The target is a bacterial pyridoxamine 5'-phosphate oxidase N-terminal domain-containing protein.

Target sequence: MLHKMKAFLKEKDMCVLATCLGGKPHCSLMAYVTDDAGEVVYMTTLKDTQKYMNLKENPQVSLLIDNRERMDISRDRTCALTVSGSYFPPMDPQEKKSILSKISQKHSHLAQLVNDPRAEVLCIRIESFLLLEGALDAHFERVS

Starting minibinder sequence: MENLTFEEIKEEIKEMAKQLIEYAEKNGVDSSLFKAFLETVDEMEEDDAYTVRSYLFRRMEDYGIEFEES

Structure prediction before any mutation:
């Protein structure tokens, strides 16, 4: 099951990021890439955004990835993957640059964002997965 | 290469969303998210606008719709 969840995560490239501060949730659409092991999610944002301000005070996040854009499946057969994790910053400027390059390679339309001097890198350590397949099948895996 | 202004990004989102709505309604695809982006684009933060623009480009590519960048 864990390999299937990681494969779904690696196959997709966009998610909803949920952050929360002071009991107030915030959701945003995010482009992402992963590390090779499927244990870390990488994103980029601008430093003067609500999501970035939330993450600096509360690193707990949830990600939602689904495949509802697929025109060849009915809605009751779509999959939704919930990822729970914790934000951490890149270790140094070289890691930040490497992650931004990886994002730009996967997301050909984000070059301007990736090169913005206000760009910050978000690293998210995955803690758990919940996969819903259709209406009735739920699978949970904790990642240590 | 010349960067788009935030206002130019929002105008591209509007144009892409309109084309995707037309395609979706003609082809029986759900258009609700494209309509939501069109209705909210003027209230987007700049970061969200980059991501929504990229998302819409990917959908246009998936559907074989050509869009000329500014």
């Amino acid at each position: 099951m864990l390999h299937k969840m990681k494969a779904f995560l690696k196959e997709k490239d966009m998610c909803v990021l949920a952050t929360c501060l002071g009991g107030k949730p915030h959701c945003s659409l995010m482009a992402y890439v992963t590390d090779d092991a499927g244990e870390v999610v990488y994103m980029t944002t601008l430093k003067d955004t609500q999501k970035y301000m939330n993450l600096k005070e509360n690193p707990q996040v949830s990600l939602l990835i689904d495949n509802r854009e697929r025109m060849d499946i009915s809605r009751d057969r779509t999959c939704a993957l919930t990822v729970s994790g914790s934000y951490f910053p890149p270790m140094d400027p070289q890691e930040k640059k490497s992650i931004l390059s990886k994002i730009s390679q996967k997301h050909s339309h984000l070059a301007q964002l990736v090169n913005d001097p206000r760009a910050e890198v978000l690293c998210i350590r995955i803690e758990s997965f919940l996969l819903l397949e259709g209406a009735l099948d739920a699978h949970f895996e904790r990642v240590s | 290469m010349e960067n788009l202004t935030f206002e130019e990004i929002k105008e591209e989102i509007k144009e892409m969303a309109k084309q995707l709505i037309e395609y979706a309604e003609k082809n029986g695809v759900d258009s609700s998210l494209f309509k939501a982006f069109l209705e909210t684009v003027d209230e987007m933060e700049e970061d969200d606008a980059y991501t929504v623009r990229s998302y819409l480009f990917r959908r246009m590519e998936d559907y074989g719709i050509e869009f000329e960048e500014s």

All structures and binding effects described here are inferred by computation, not observed in experiments.

## Trial 1

The starting binder receives F37L, R53F, Y55W and E69Q. Its Tyr55 rests against target Met14 and Leu29, while Phe37 only grazes target Leu29, and Arg53 and Glu69 graze target His109. The set is predicted to be strongly deleterious and is dropped. No reliable complex is modelled. Tryptophan may be too bulky at position 55, but no single mutation can be blamed.

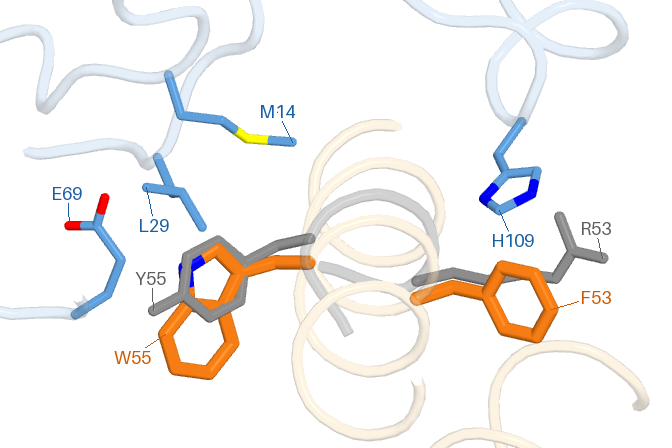
Y55W and R53F, with old side chains in gray, new ones in orange, and target Met14, Leu29, Glu69 and His109 in blue. Each close-up shows one of several predicted models, with close polar atoms joined by dashes; the discussion ignores those that don't recur across predictions.

## Trial 2

L33R, F57I and R58K come next. Binder Leu33 has no lasting contact, Phe57 lies against target His109, and Arg58 forms a salt bridge with target Asp13. Predicted to be beneficial, this combination becomes the incumbent, the design that further mutations build on.

Arg33 pairs with target Glu69, despite the like charge of target Arg68 nearby. Ile57 keeps the histidine contact, while Lys58 hardly reaches the aspartate. Binder Phe37 also settles on target Leu29, and binder Tyr63 hydrogen-bonds to the backbone of target Glu69. These additions plausibly outweigh the lost salt bridge, though the mutations' effects cannot be separated.

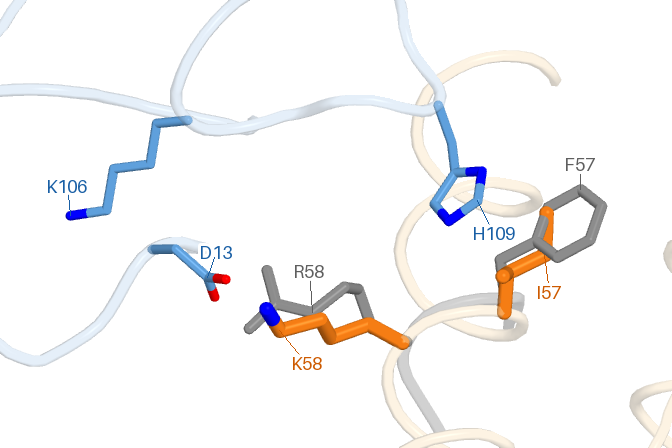
R58K and F57I beside target Asp13, Lys106 and His109.

## Trial 3

V29Y enlarges a binder loop residue that touches target Met71. The mutation is predicted to be beneficial and joins the incumbent. Tyr29 covers both Met71 and Asp72 of the target, binder Tyr23 and Phe34 close in on the same methionine, and binder Arg33 gains a salt bridge to target Asp66. Aromatic rings pack well around methionine, which probably explains the gain.

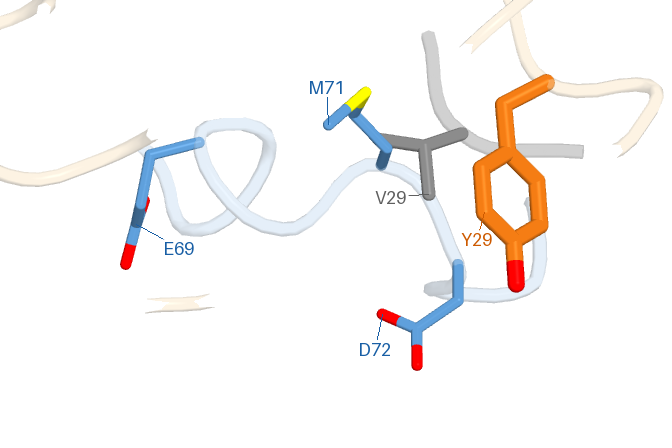
V29Y with target Glu69, Met71 and Asp72.

## Trial 4

This trial combines L20E, K58D and E61I. In the incumbent, Leu20 skims target Met71, and Glu61 hydrogen-bonds to target His109. Lys58 pairs with target Asp13 and also contacts target Met14 and His107. The result is predicted to be strongly deleterious, so the incumbent stands. The binder finds no dependable placement, possibly because Asp58 repels target Asp13 and the Ile61 side chain cannot hydrogen-bond.

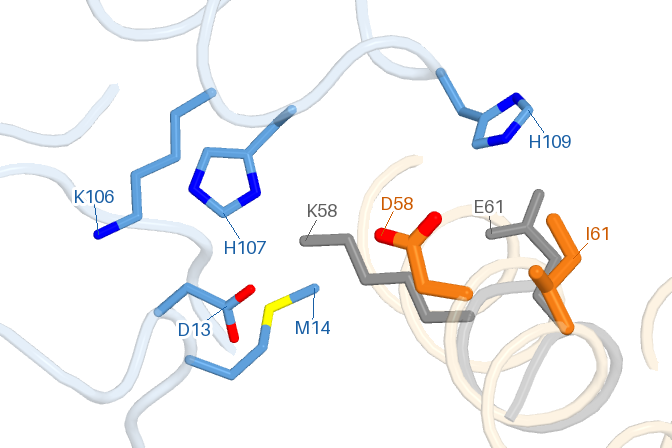
K58D and E61I near target Asp13, Met14, His107 and His109.

## Trial 5

D62R reverses the charge of binder Asp62, a helix 3 residue with no stable target partner. It is predicted to be strongly deleterious here and is set aside. Arg62 lies against target Arg70, and binder Arg59 gains a hydrogen bond to the backbone of target Glu69. Binder Arg33 and Tyr63 lose their bonds to target Asp66 and Asp72, respectively. Crowding of positive charge may be the problem in this background.

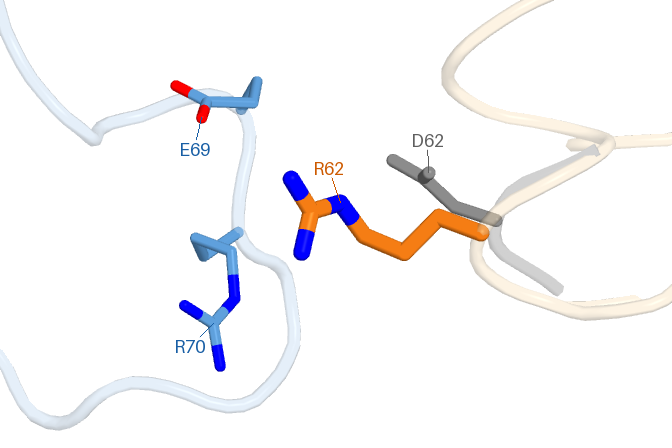
D62R next to target Glu69 and Arg70.

## Trial 6

Y29F removes the hydroxyl from binder Tyr29, which lies over target Met71 and Asp72. The change is predicted to be neutral, and tyrosine stays. Phe29 keeps both contacts, suggesting that the ring does the work.

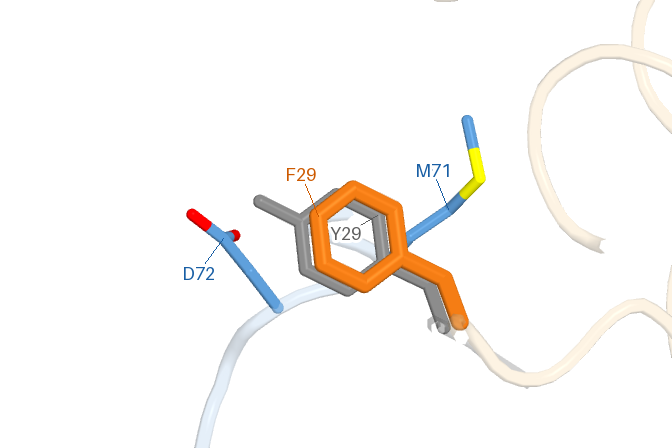
Y29F with target Met71 and Asp72.

## Trial 7

S54R lengthens binder Ser54, which sits in helix 3 against target Leu110. Predicted to be strongly deleterious, it is discarded. Arg54 pairs with target Asp13 and contacts target Met14, His107, His109 and Leu110. However, binder Lys58, Thr51 and Arg33 lose their interactions with target Asp13, Met14 and Asp66, respectively. The long side chain seems to win contacts at the expense of existing ones.

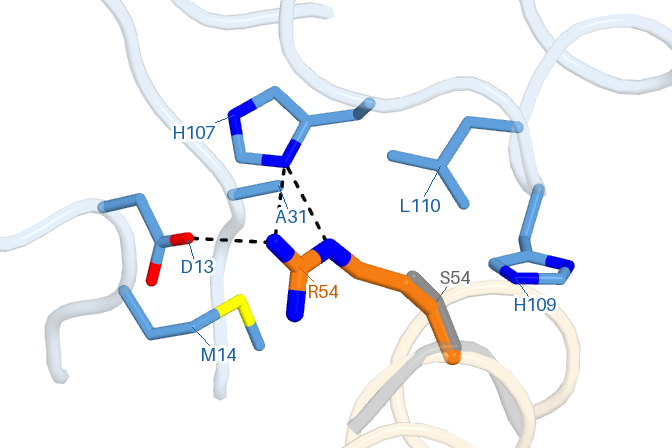
S54R among target Asp13, Met14, His107, His109 and Leu110.

## Trial 8

S54A trims the same serine beside target Leu110. This is predicted to be neutral, leaving the incumbent unchanged. Ala54 retains the leucine contact, so small size appears to matter more here than the hydroxyl.

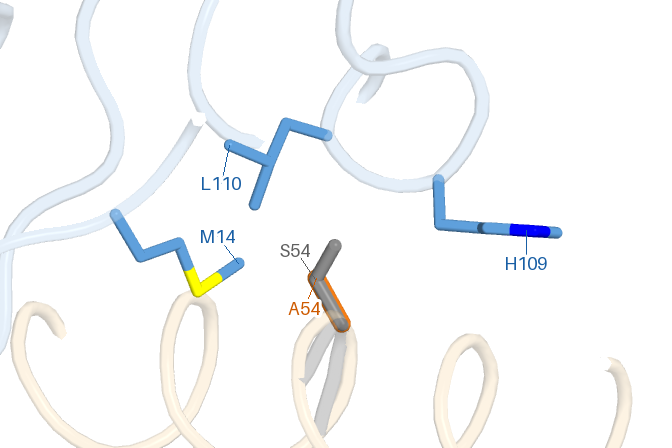
S54A with target Met14, His109 and Leu110.

## Trial 9

E46K, D47S and Y55G all alter helix 3. Binder Glu46 pairs with target Arg118, close to target Asp116. Asp47 hydrogen-bonds to target Thr45, touches target Leu46 and pairs with target Lys51, while Tyr55 lies across target Met14, Leu29 and Glu69. Together the mutations are predicted to be strongly deleterious, and none is kept. No credible bound structure emerges, probably because both charge pairing and aromatic packing are stripped away.

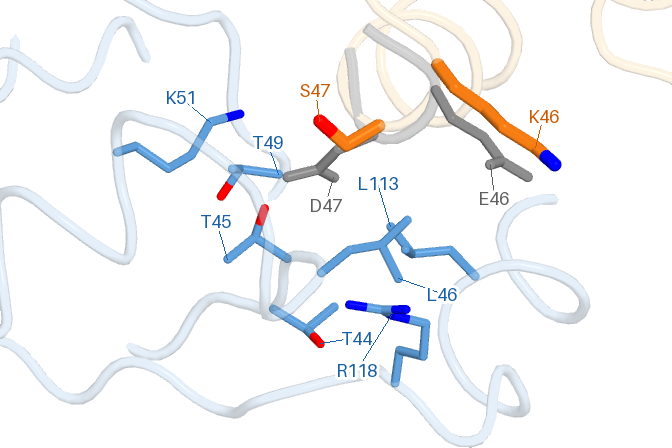
D47S and E46K near target Thr45, Leu46, Lys51 and Arg118.

## Trial 10

The mutations are Y29W, F34M and E45R. Binder Tyr29 contacts target Met71 and Asp72, Phe34 shares that methionine, and Glu45 brushes target Thr49 and Gln50. The incumbent stays, as the set is predicted to be strongly deleterious. Trp29 keeps only the methionine, which binder Met34 and Tyr23 no longer hold, and Arg45 just reaches target His26. Disruption of the aromatic cluster is a likely cause, apparently not offset by a new hydrogen bond from binder Glu69 to target His109.

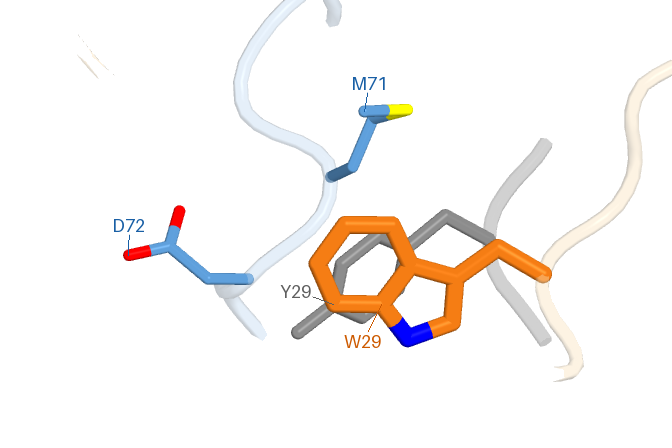
Y29W beside target Met71 and Asp72.

## Trial 11

E2K, T5S and Y23F are made together. Binder Glu2 grazes target Gln112, Thr5 has no regular partner, and Tyr23 leans on target Met71. The set is predicted to be neutral and is not adopted. Contacts are unchanged, which suggests that position 23 also needs no hydroxyl.

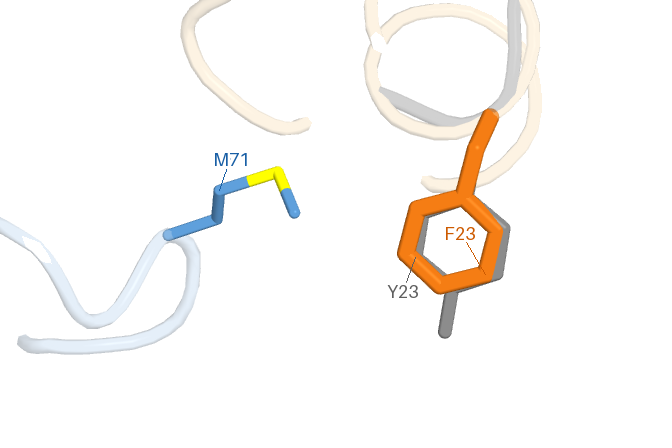
Y23F with target Met71.

## Trial 12

This trial introduces L20K, A24V, V52F and Y63W. Binder Leu20 and Ala24 lightly touch target Met71, as Val52 does target Leu29. Tyr63 packs against that methionine and hydrogen-bonds to its backbone and to target Asp72. The combination is predicted to be strongly deleterious and is abandoned. The complex cannot be modelled reliably. Losing the tyrosine's hydrogen bonds may contribute, as may added bulk or charge within the binder's own fold.

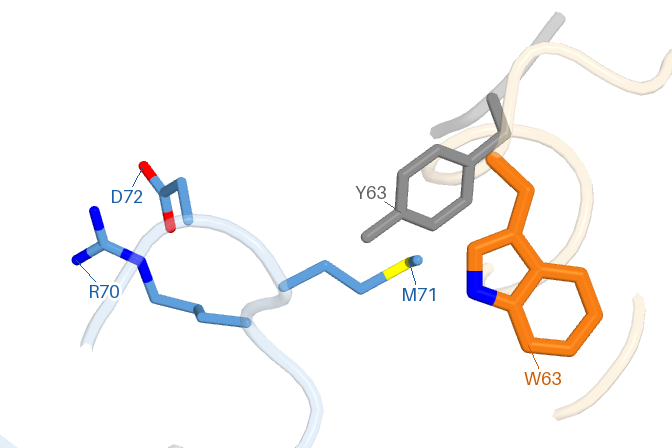
Y63W near target Arg70, Met71 and Asp72.

## Trial 13

N3T changes binder Asn3, a loop residue resting on target Gln112. Its effect is predicted to be neutral, and asparagine remains. Thr3 makes the same contact, so either small polar side chain seems adequate.

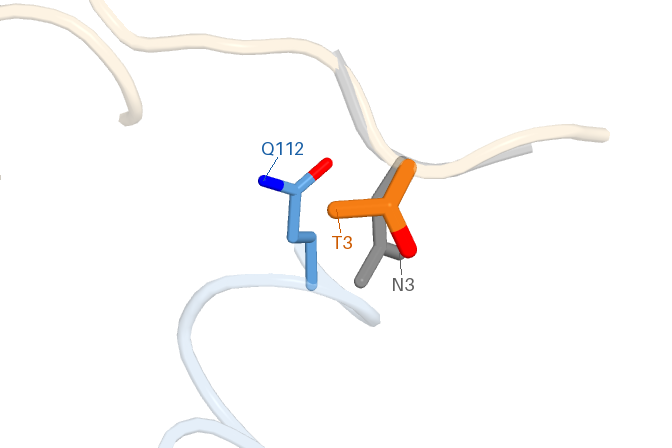
N3T beside target Gln112.

## Trial 14

R33Y replaces binder Arg33, which reaches from helix 2 to pair with target Asp66 near target Arg68. The swap is predicted to be deleterious, so arginine is retained. Tyr33 packs against target Arg68 and Glu69, and binder Arg59 pairs with target Asp13, but binder Thr51 and Tyr55 lose target Met14 and Glu69, respectively. A positive charge may suit the nearby target acids better than a ring does.

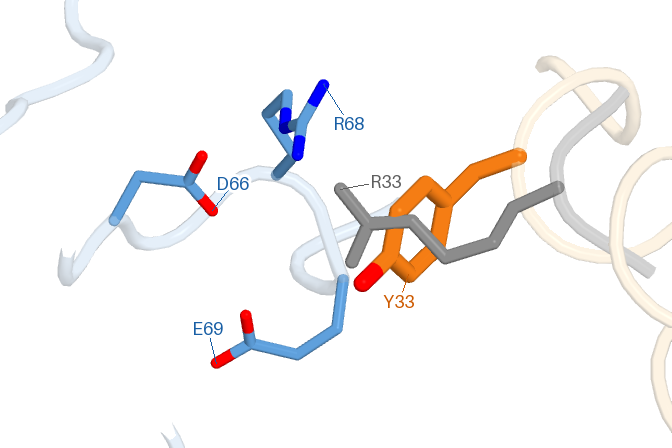
R33Y with target Asp66, Arg68 and Glu69.

## Trial 15

Helix 3 receives Y50M, V52T, R59I and D62R. Binder Tyr50 packs against target Gln112 and Leu113, hydrogen-bonding to the former. Val52 skims target Leu29, Arg59 rests on target Glu69, and Asp62 lacks a steady partner. The set is predicted to be beneficial and becomes the incumbent.

Met50 keeps the packing without the hydrogen bond, and Thr52 and Ile59 make their predecessors' contacts. Arg62 again meets target Arg70. Binder Phe37 regains target Leu29, while binder Arg33 and Thr51 lose target Asp66 and Met14. These contacts do not clearly explain the gain. Since D62R alone is predicted to be strongly deleterious, context matters: removing Arg59, one helical turn away, may make the new charge tolerable.

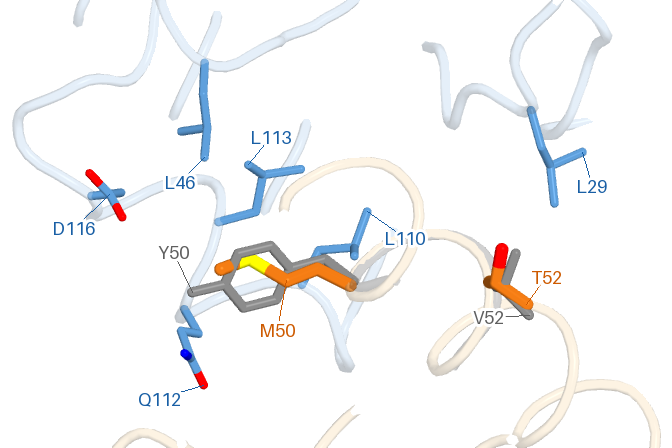
Y50M and V52T near target Leu29, Gln112 and Leu113.

## Trial 16

E46L, F67V and E68K replace binder Glu46, paired with target Arg118, and two tail residues without persistent contacts. The outcome is predicted to be neutral, and the incumbent holds. Binder Leu46 packs against the target's own Leu46, perhaps compensating for the salt bridge, while both tail positions remain free.

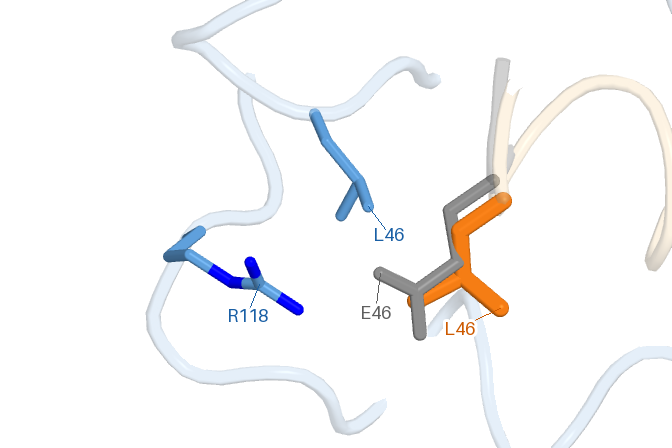
E46L with target Leu46 and Arg118.

## Final design

The best design comes from trial 15 and carries V29Y, L33R, Y50M, V52T, F57I, R58K, R59I and D62R. Relative to the start, these are together predicted to be strongly beneficial, with a confidently modelled interface.

Final sequence: MENLTFEEIKEEIKEMAKQLIEYAEKNGYDSSRFKAFLETVDEMEEDDAMTTRSYLIKIMERYGIEFEES

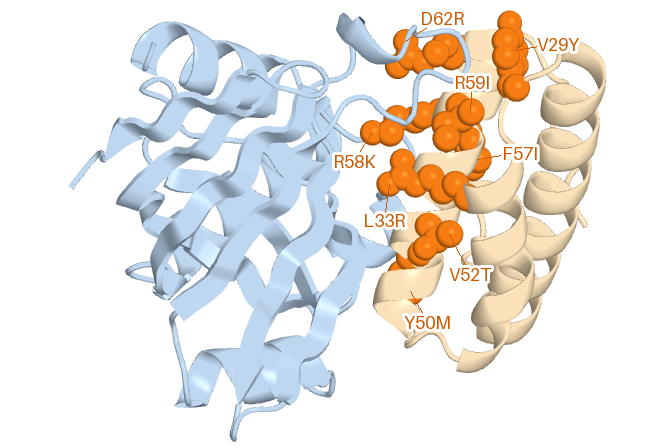
The final complex, with the target in pale blue, the binder in pale orange and side chains that differ from the start as orange spheres.

## What the predictions favor

Binder helix 3 carries most of the modelled interface. The predictions favor keeping acidic Asp47 and Asp48 by target Lys51, Tyr55 on target Met14 and Leu29, a positive residue at 58 by target Asp13, and Glu61 by target His109, although none is tested alone. Position 54 does best small, while 46 appears to accept glutamate or leucine.

Around target Met71, the favored arrangement is an aromatic cluster: tyrosine or phenylalanine at binder positions 23 and 29, with Phe34 and the hydrogen-bonding Tyr63. Arginine is preferred to tyrosine at 33.

The predictions argue against a long side chain at 54, against adding Arg62 on its own, and against combinations that break up the aromatic cluster or remove several helix 3 contacts at once.